Researcher: The target is an ABC transporter ATPase from the Bacteroidota/Chlorobiota group, possibly just one domain: MGRTDFNQLPDHARLWAFTSGKKLNEDQQQLVETTVGEFLDGWAAHGADLTAAAEIVHDCFLLVGVDQDLTAPSGCSIDAMTRFLRDFGSKIGVDFLDSPNCSFRVGEEITSVDRATFRKLAEEGKVDSDTTVFDLTVPTVGDLRGGKFETSADNTWYAKAFPLSQPTP

The starting design is an 84-residue minibinder: QEEEEEEDEEIEKEYIEEYYEVMKEMNEPQLENFFLQLSPSTLELLLEKMEEKKDSDAFKKFKKVRKGIFKRLRRRGKFKKKSQ

Predicted complex (target, then binder):
Amino acid sequence: MGRTDFNQLPDHARLWAFTSGKKLNEDQQQLVETTVGEFLDGWAAHGADLTAAAEIVHDCFLLVGVDQDLTAPSGCSIDAMTRFLRDFGSKIGVDFLDSPNCSFRVGEEITSVDRATFRKLAEEGKVDSDTTVFDLTVPTVGDLRGGKFETSADNTWYAKAFPLSQPTP
Amino acid sequence: QEEEEEEDEEIEKEYIEEYYEVMKEMNEPQLENFFLQLSPSTLELLLEKMEEKKDSDAFKKFKKVRKGIFKRLRRRGKFKKKSQ
């Protein structure tokens, strides 16, 4: 047990999603993949290895998954992951915890802003209920595969959190 | 600097009612992910809202999901045991 490939995780696998807040270059992505992989090799709950995988998608989202039917993550496991990501950011300059994390598409490009900025864009009508957003709260790999991660703002918690209008034709 | 931080806190207070309603509809794994995306100051405001509403179920849910950060906020004096 231990690290596996992300495509091997079952739909019920627990998912966490983080953003770097900006597009990572290839060297940064390779460093993230290597360092996260080393963390996953030792990641455990109650002394048992977690069956875990990670993947970078769209050059700016780190996805971490655990097959929770084999060994379920604990609160301590999640604290270890966040502590790792914080240490990682301070040592190598890729920050997955404190970056702007309201991520949405403008055309093909992905923009990440903080909540205050996203709210202002919504008030100005520059984002709306049909805007494609990336929902970092999606809790399972099955939800990710079912299209709940990258979807219209209206299908996510954004719809209740922001003053999103209907799009103008 | 200090004025910008106070302005940001006031902006977050404007959101807190919506976030409180949003969190009540989330299941625990989704809520855990939601809380990981929130600043400590926003989490403090959510706790204050739960106390204001006397919403013991929301409080239990928060504590269950984010026990470690809840203890840190209490230790630093940002959230006191006495709510009244």

Where does it sit?

Modeller: Binder helix 1 lies against target R115, R119, W157, K160 and A161. Helix 2 meets target R14 and the loop from L136 to P139, near a target helix spanning I78 to R86. Every structure and binding outcome here is predicted by a model, not measured.

Researcher: The first trial changes helix 4: G to R at position 68, R to F at 72 and R to N at 76. None had a steady target contact.

Modeller: Predicted affinity increases, making this the incumbent. R68 hydrogen-bonds to target P73's backbone and rests on I78, F72 packs against target T82, and N76 hydrogen-bonds to target R86. Recruiting helix 4 probably helps, though no single replacement can be credited.

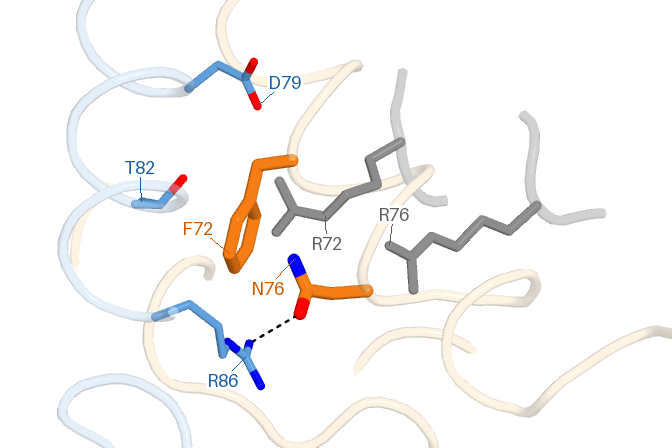
R to F at 72 and R to N at 76 near target D79, T82 and R86, with old side chains gray (overlaid on the new pose), new ones orange and target residues blue. Dashes in these pictures mark polar contacts in a single prediction; the text follows the consensus of the predictions, so the two can differ.

Researcher: Next, in helix 2, Q to W at position 30 and E to W at 32. Q30 hydrogen-bonds to target T137; E32 bonds to target R14 and W16.

Modeller: The pair comes out far behind in the prediction. W30 spreads over the target's T137 loop and W32 leans on I78, but those polar bonds vanish. Bulk apparently cannot substitute for them.

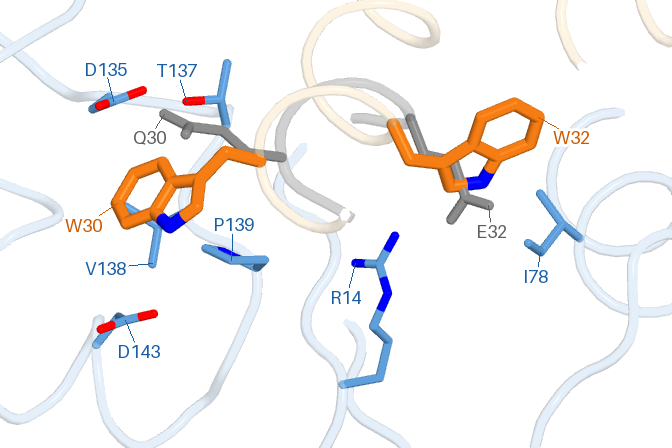
Q to W at 30 and E to W at 32, near target R14, I78 and T137.

Researcher: What about I to E at position 11 and V to A at 22, in helix 1? I11 has no steady partner; V22 touches target W157, K160 and A161.

Modeller: They are predicted to boost binding, and both join the incumbent. A22 retains W157 and K160, while E11 sits near target E123, a like charge. These contacts don't explain the gain.

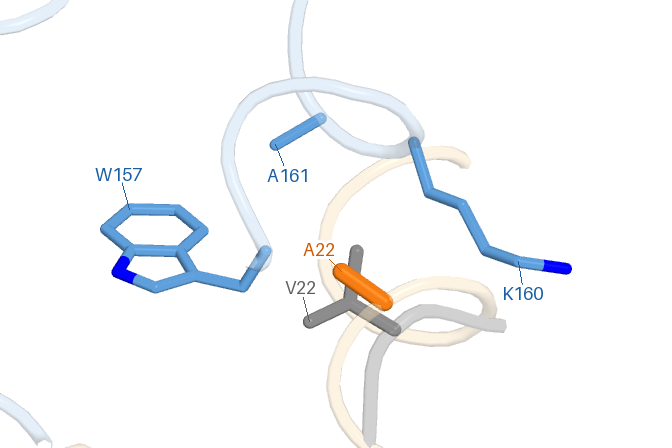
V to A at 22, beside target W157, K160 and A161.

Researcher: Now E to P at position 18 and R to E at 75. These form salt bridges with target R119 and D79, respectively.

Modeller: Predicted affinity decreases. Both bridges disappear, and E75 only grazes target R83 and R86. Proline, lacking a backbone NH, may also unsettle helix 1.

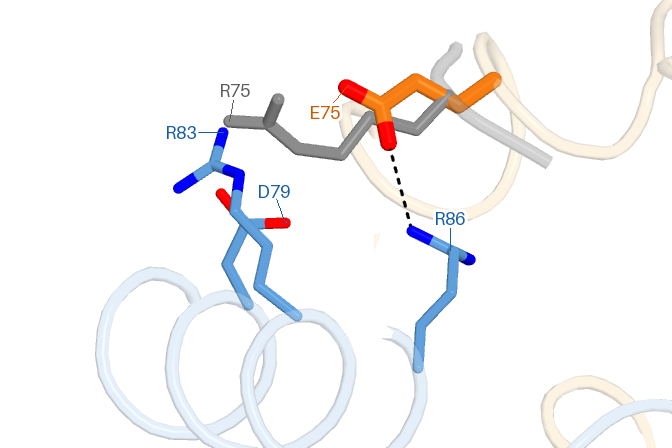
R to E at 75, near target D79, R83 and R86.

Researcher: And P to F at position 29 with Q to I at 37? P29 rests on target R14 and P139; Q37 hydrogen-bonds to target L136's backbone.

Modeller: Predicted binding is about level, so the incumbent stays. The P139 contact and L136 bond go, but both positions keep their own backbone hydrogen bonds, to target R14 and N101, which may explain the tolerance.

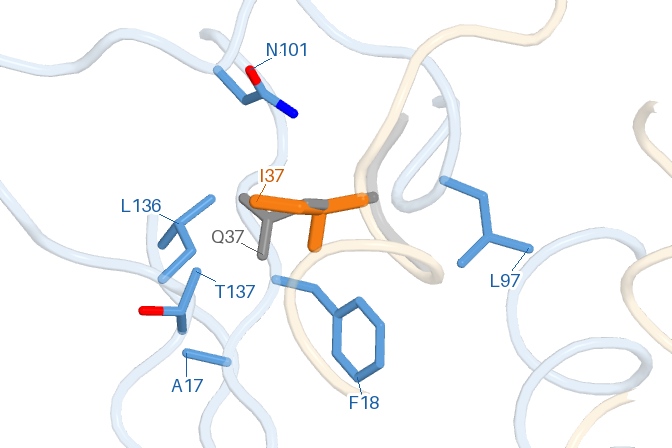
Q to I at 37, near target N101, L136 and T137.

Researcher: Take Y to H at position 15, L to F at 38 and K to R at 71. Y15 contacts target R115, loop residue L38 brushes target L97, and K71 lies against target D79.

Modeller: This comes out behind in the prediction. H15 shifts to target R119, F38 reaches R115, and R71 stays on D79. Binder E18 loses its salt bridge and Q37 its L136 bond, possibly outweighing the new contacts.

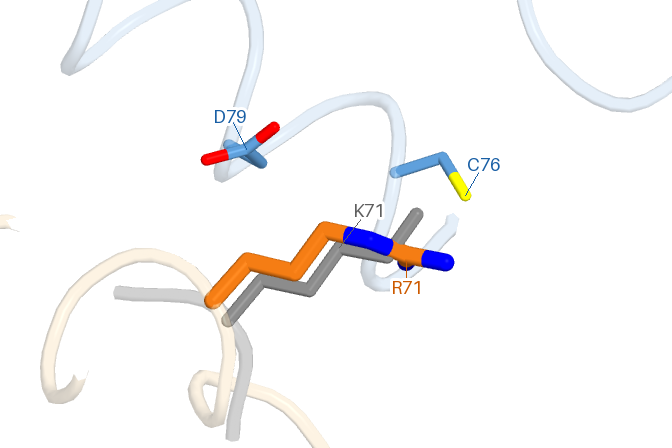
K to R at 71, beside target C76 and D79.

Researcher: Next come F to V at position 34, R to L at 68 and N to R at 76. F34 spans target T137 and W157; the others bond to target P73 and R86.

Modeller: Predicted affinity decreases sharply. V34 no longer reaches W157, and neither L68 nor R76 holds a steady contact. Weakening helices 2 and 4 together is the likely cost.

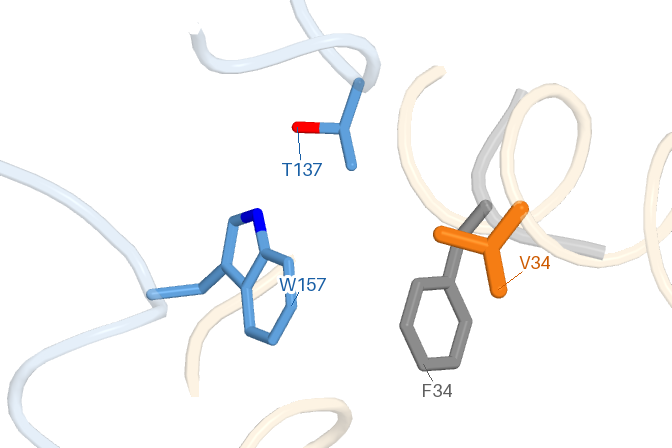
F to V at 34, by target T137 and W157.

Researcher: Consider Y to H at position 15, E to P at 18 and L to M at 36. Their present target partners include R115, R119 and I78, respectively.

Modeller: The trio is predicted to diminish binding. H15 hydrogen-bonds to R119 and M36 adds target W16 and F18, but position 18's salt bridge is gone. Both proline-18 designs fall behind, which casts suspicion without isolating it.

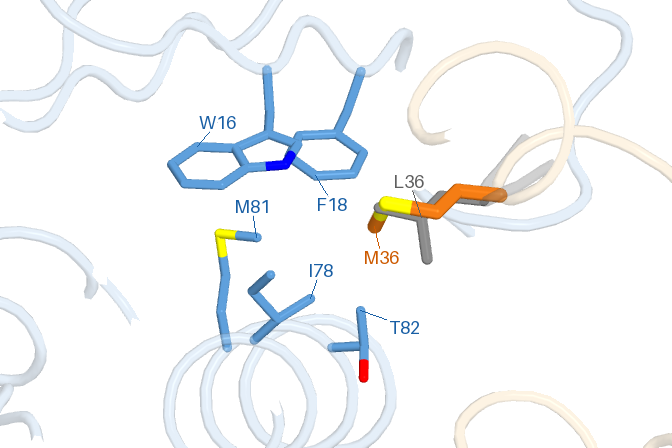
L to M at 36, near target W16, F18 and I78.

Researcher: How about M to L at position 26, E to Q at 32 and F to M at 72? Loop residue M26 packs against target W157, E32 pairs with target R14, and F72 covers target T82.

Modeller: The prediction puts this behind. L26 only skims W157, Q32 trades the salt bridge for a neutral hydrogen bond, and M72 has no steady partner. Any of these losses could contribute.

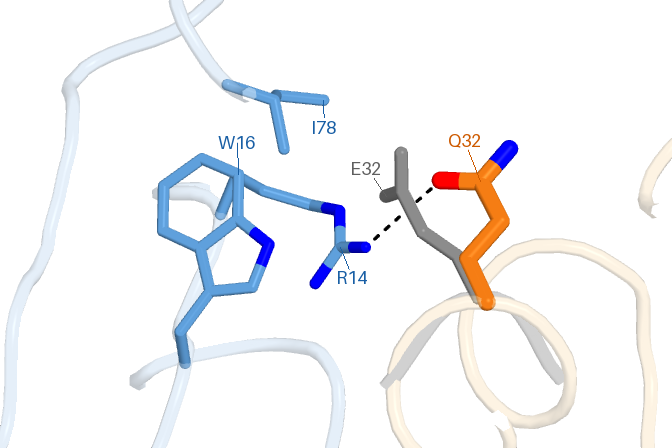
E to Q at 32, near target R14, W16 and I78.

Researcher: What of L to F at position 38 and K to R at 71, leaving binder Y15 alone? The originals graze target L97 and contact D79, respectively.

Modeller: Predicted affinity decreases, so this pair is costly even without H15. R71 keeps D79, while F38 meets target R115 and binder Y15 leaves it. The added ring may crowd that spot.

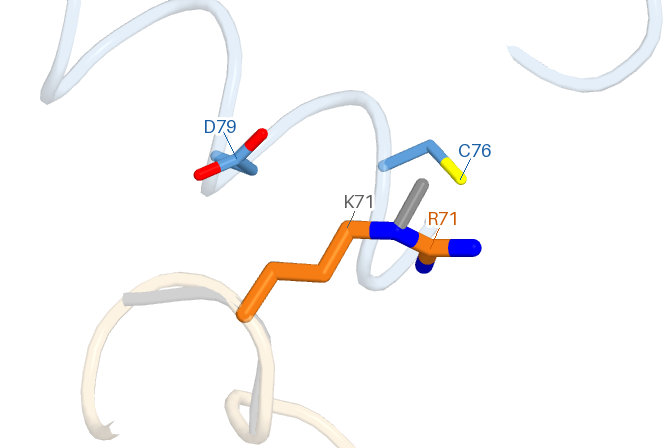
K to R at 71, with target C76 and D79.

Researcher: Then E to K at position 25, S to T at 39 and N to Q at 76. E25 touches target K160, S39 brushes target D98, and N76 bonds to target R86.

Modeller: Predicted affinity is essentially unchanged, and the incumbent remains. K25 makes little contact and T39 none steadily, suggesting peripheral positions. Q76 preserves the R86 bond, so either amide seems to serve.

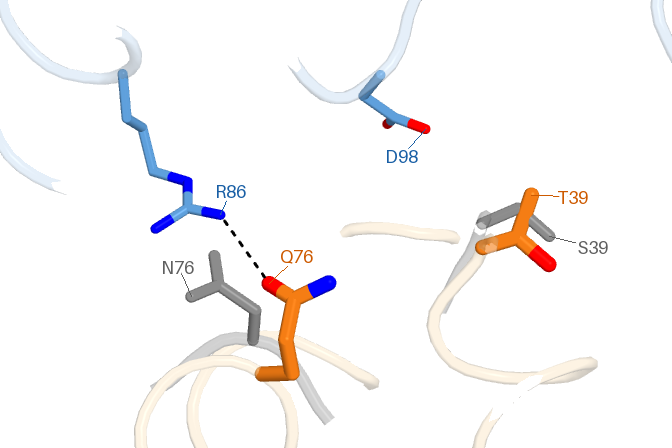
N to Q at 76 and S to T at 39, with target R86 and D98.

Researcher: And Y to V at position 15 with F to L at 72? The rings rest on target R115 and T82.

Modeller: Together they come out behind in the prediction. V15 and L72 merely graze target R119 and D79, and binder N76 loses R86. The smaller side chains probably cannot fill the rings' places.

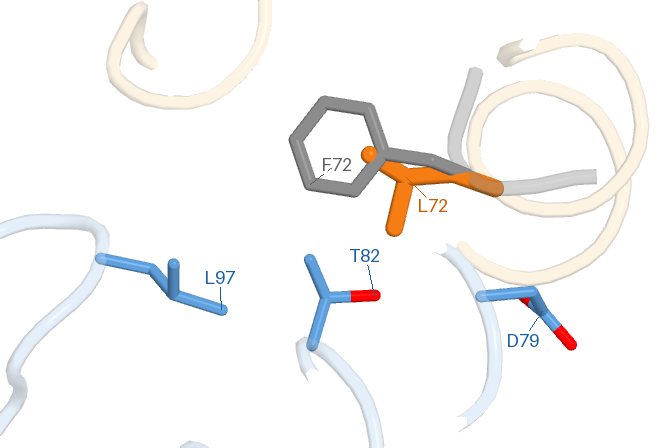
F to L at 72, near target D79, T82 and L97.

Researcher: Now N to V at position 33, S to L at 39 and P to K at 40. N33 hydrogen-bonds to target R14 and W16 and the backbones of L15, T137 and V138; the others skim target D98.

Modeller: Predicted binding diminishes drastically, and the model cannot place the binder confidently. Valine's side chain cannot hydrogen-bond, so losing N33's network is the likeliest cause, though the other replacements may contribute.

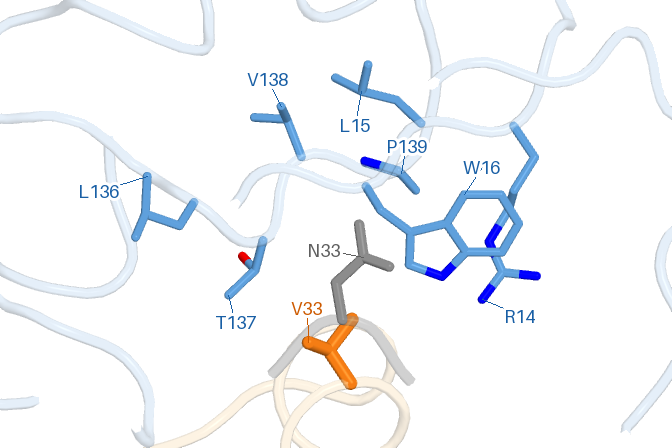
N to V at 33, with target R14, L15, W16, T137 and V138.

Researcher: What about P to A at position 29, F to H at 34 and R to H at 75? P29 contacts target R14 and P139, F34 target T137 and W157, and R75 pairs with target D79.

Modeller: Predicted affinity decreases. A29 and H34 keep their partners, but H75 offers D79 only a hydrogen bond, and binder Q30 loses its bond to T137. Weaker charge pairing or a more polar ring at 34 could be responsible.

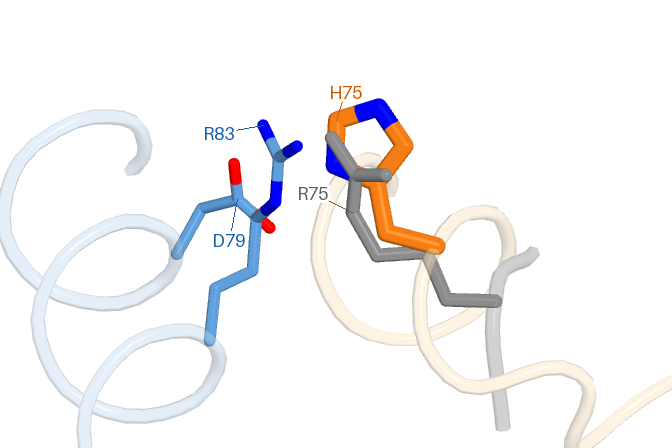
R to H at 75, beside target D79 and R83.

Researcher: Take E to L at position 11 and Y to Q at 19. E11 is near target E123; Y19 packs against target R115, W157 and A161.

Modeller: This comes out about even in the prediction and is not kept. L11 removes the like-charge pairing, and Q19 hydrogen-bonds to R115 and A161's backbone, perhaps offsetting the lost packing.

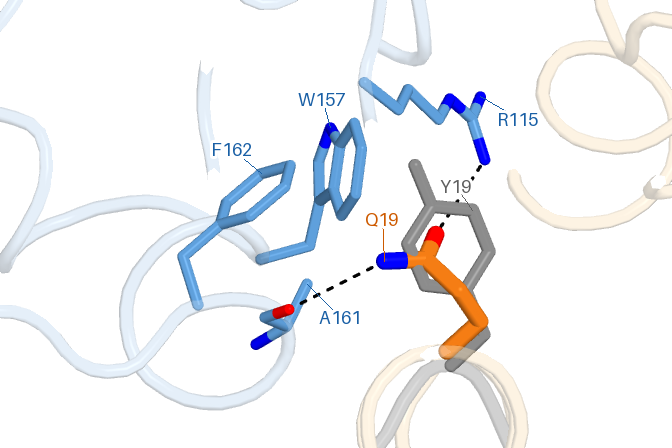
Y to Q at 19, near target R115, W157 and A161.

Researcher: Which design is best overall?

Modeller: The incumbent, carrying E11, A22, R68, F72 and N76, comes out ahead of the start, with a confidently predicted interface: QEEEEEEDEEEEKEYIEEYYEAMKEMNEPQLENFFLQLSPSTLELLLEKMEEKKDSDAFKKFKKVRKRIFKFLRRNGKFKKKSQ

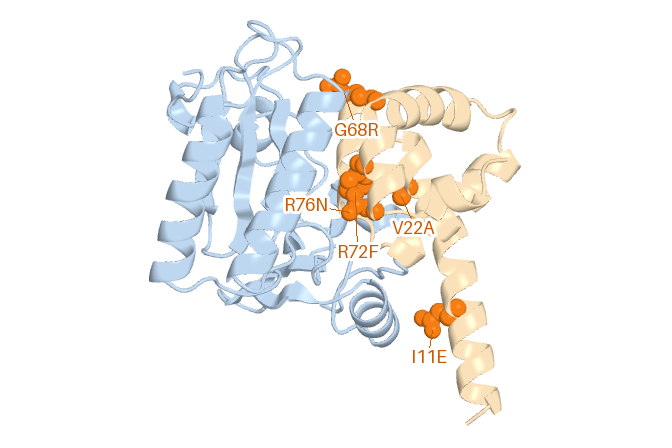
The final complex, target pale blue and binder pale orange, with side chains that differ from the start as orange spheres.

Researcher: So what does this target want from a binder?

Modeller: Replacements came in groups, so individual roles are inferred. The predictions favor a polar core on helix 2: N33 bonding to the target's strand and loop, Q30 at target T137 and acidic E32 at target R14, with F34 against target W157.

On helix 1, they favor Y15 against target R115, acidic E18 at target R119, and small A22. On helix 4, they favor R68 at target P73, aromatic F72 on target T82, R75 paired with target D79, and an amide at 76 for target R86. Binder positions 19, 25, 29 and 37 appear more forgiving.

They argue against hydrophobic replacements in the polar core, shrinking the rings at 15, 34 and 72, proline at 18, combining F38 with R71, and giving up salt bridges.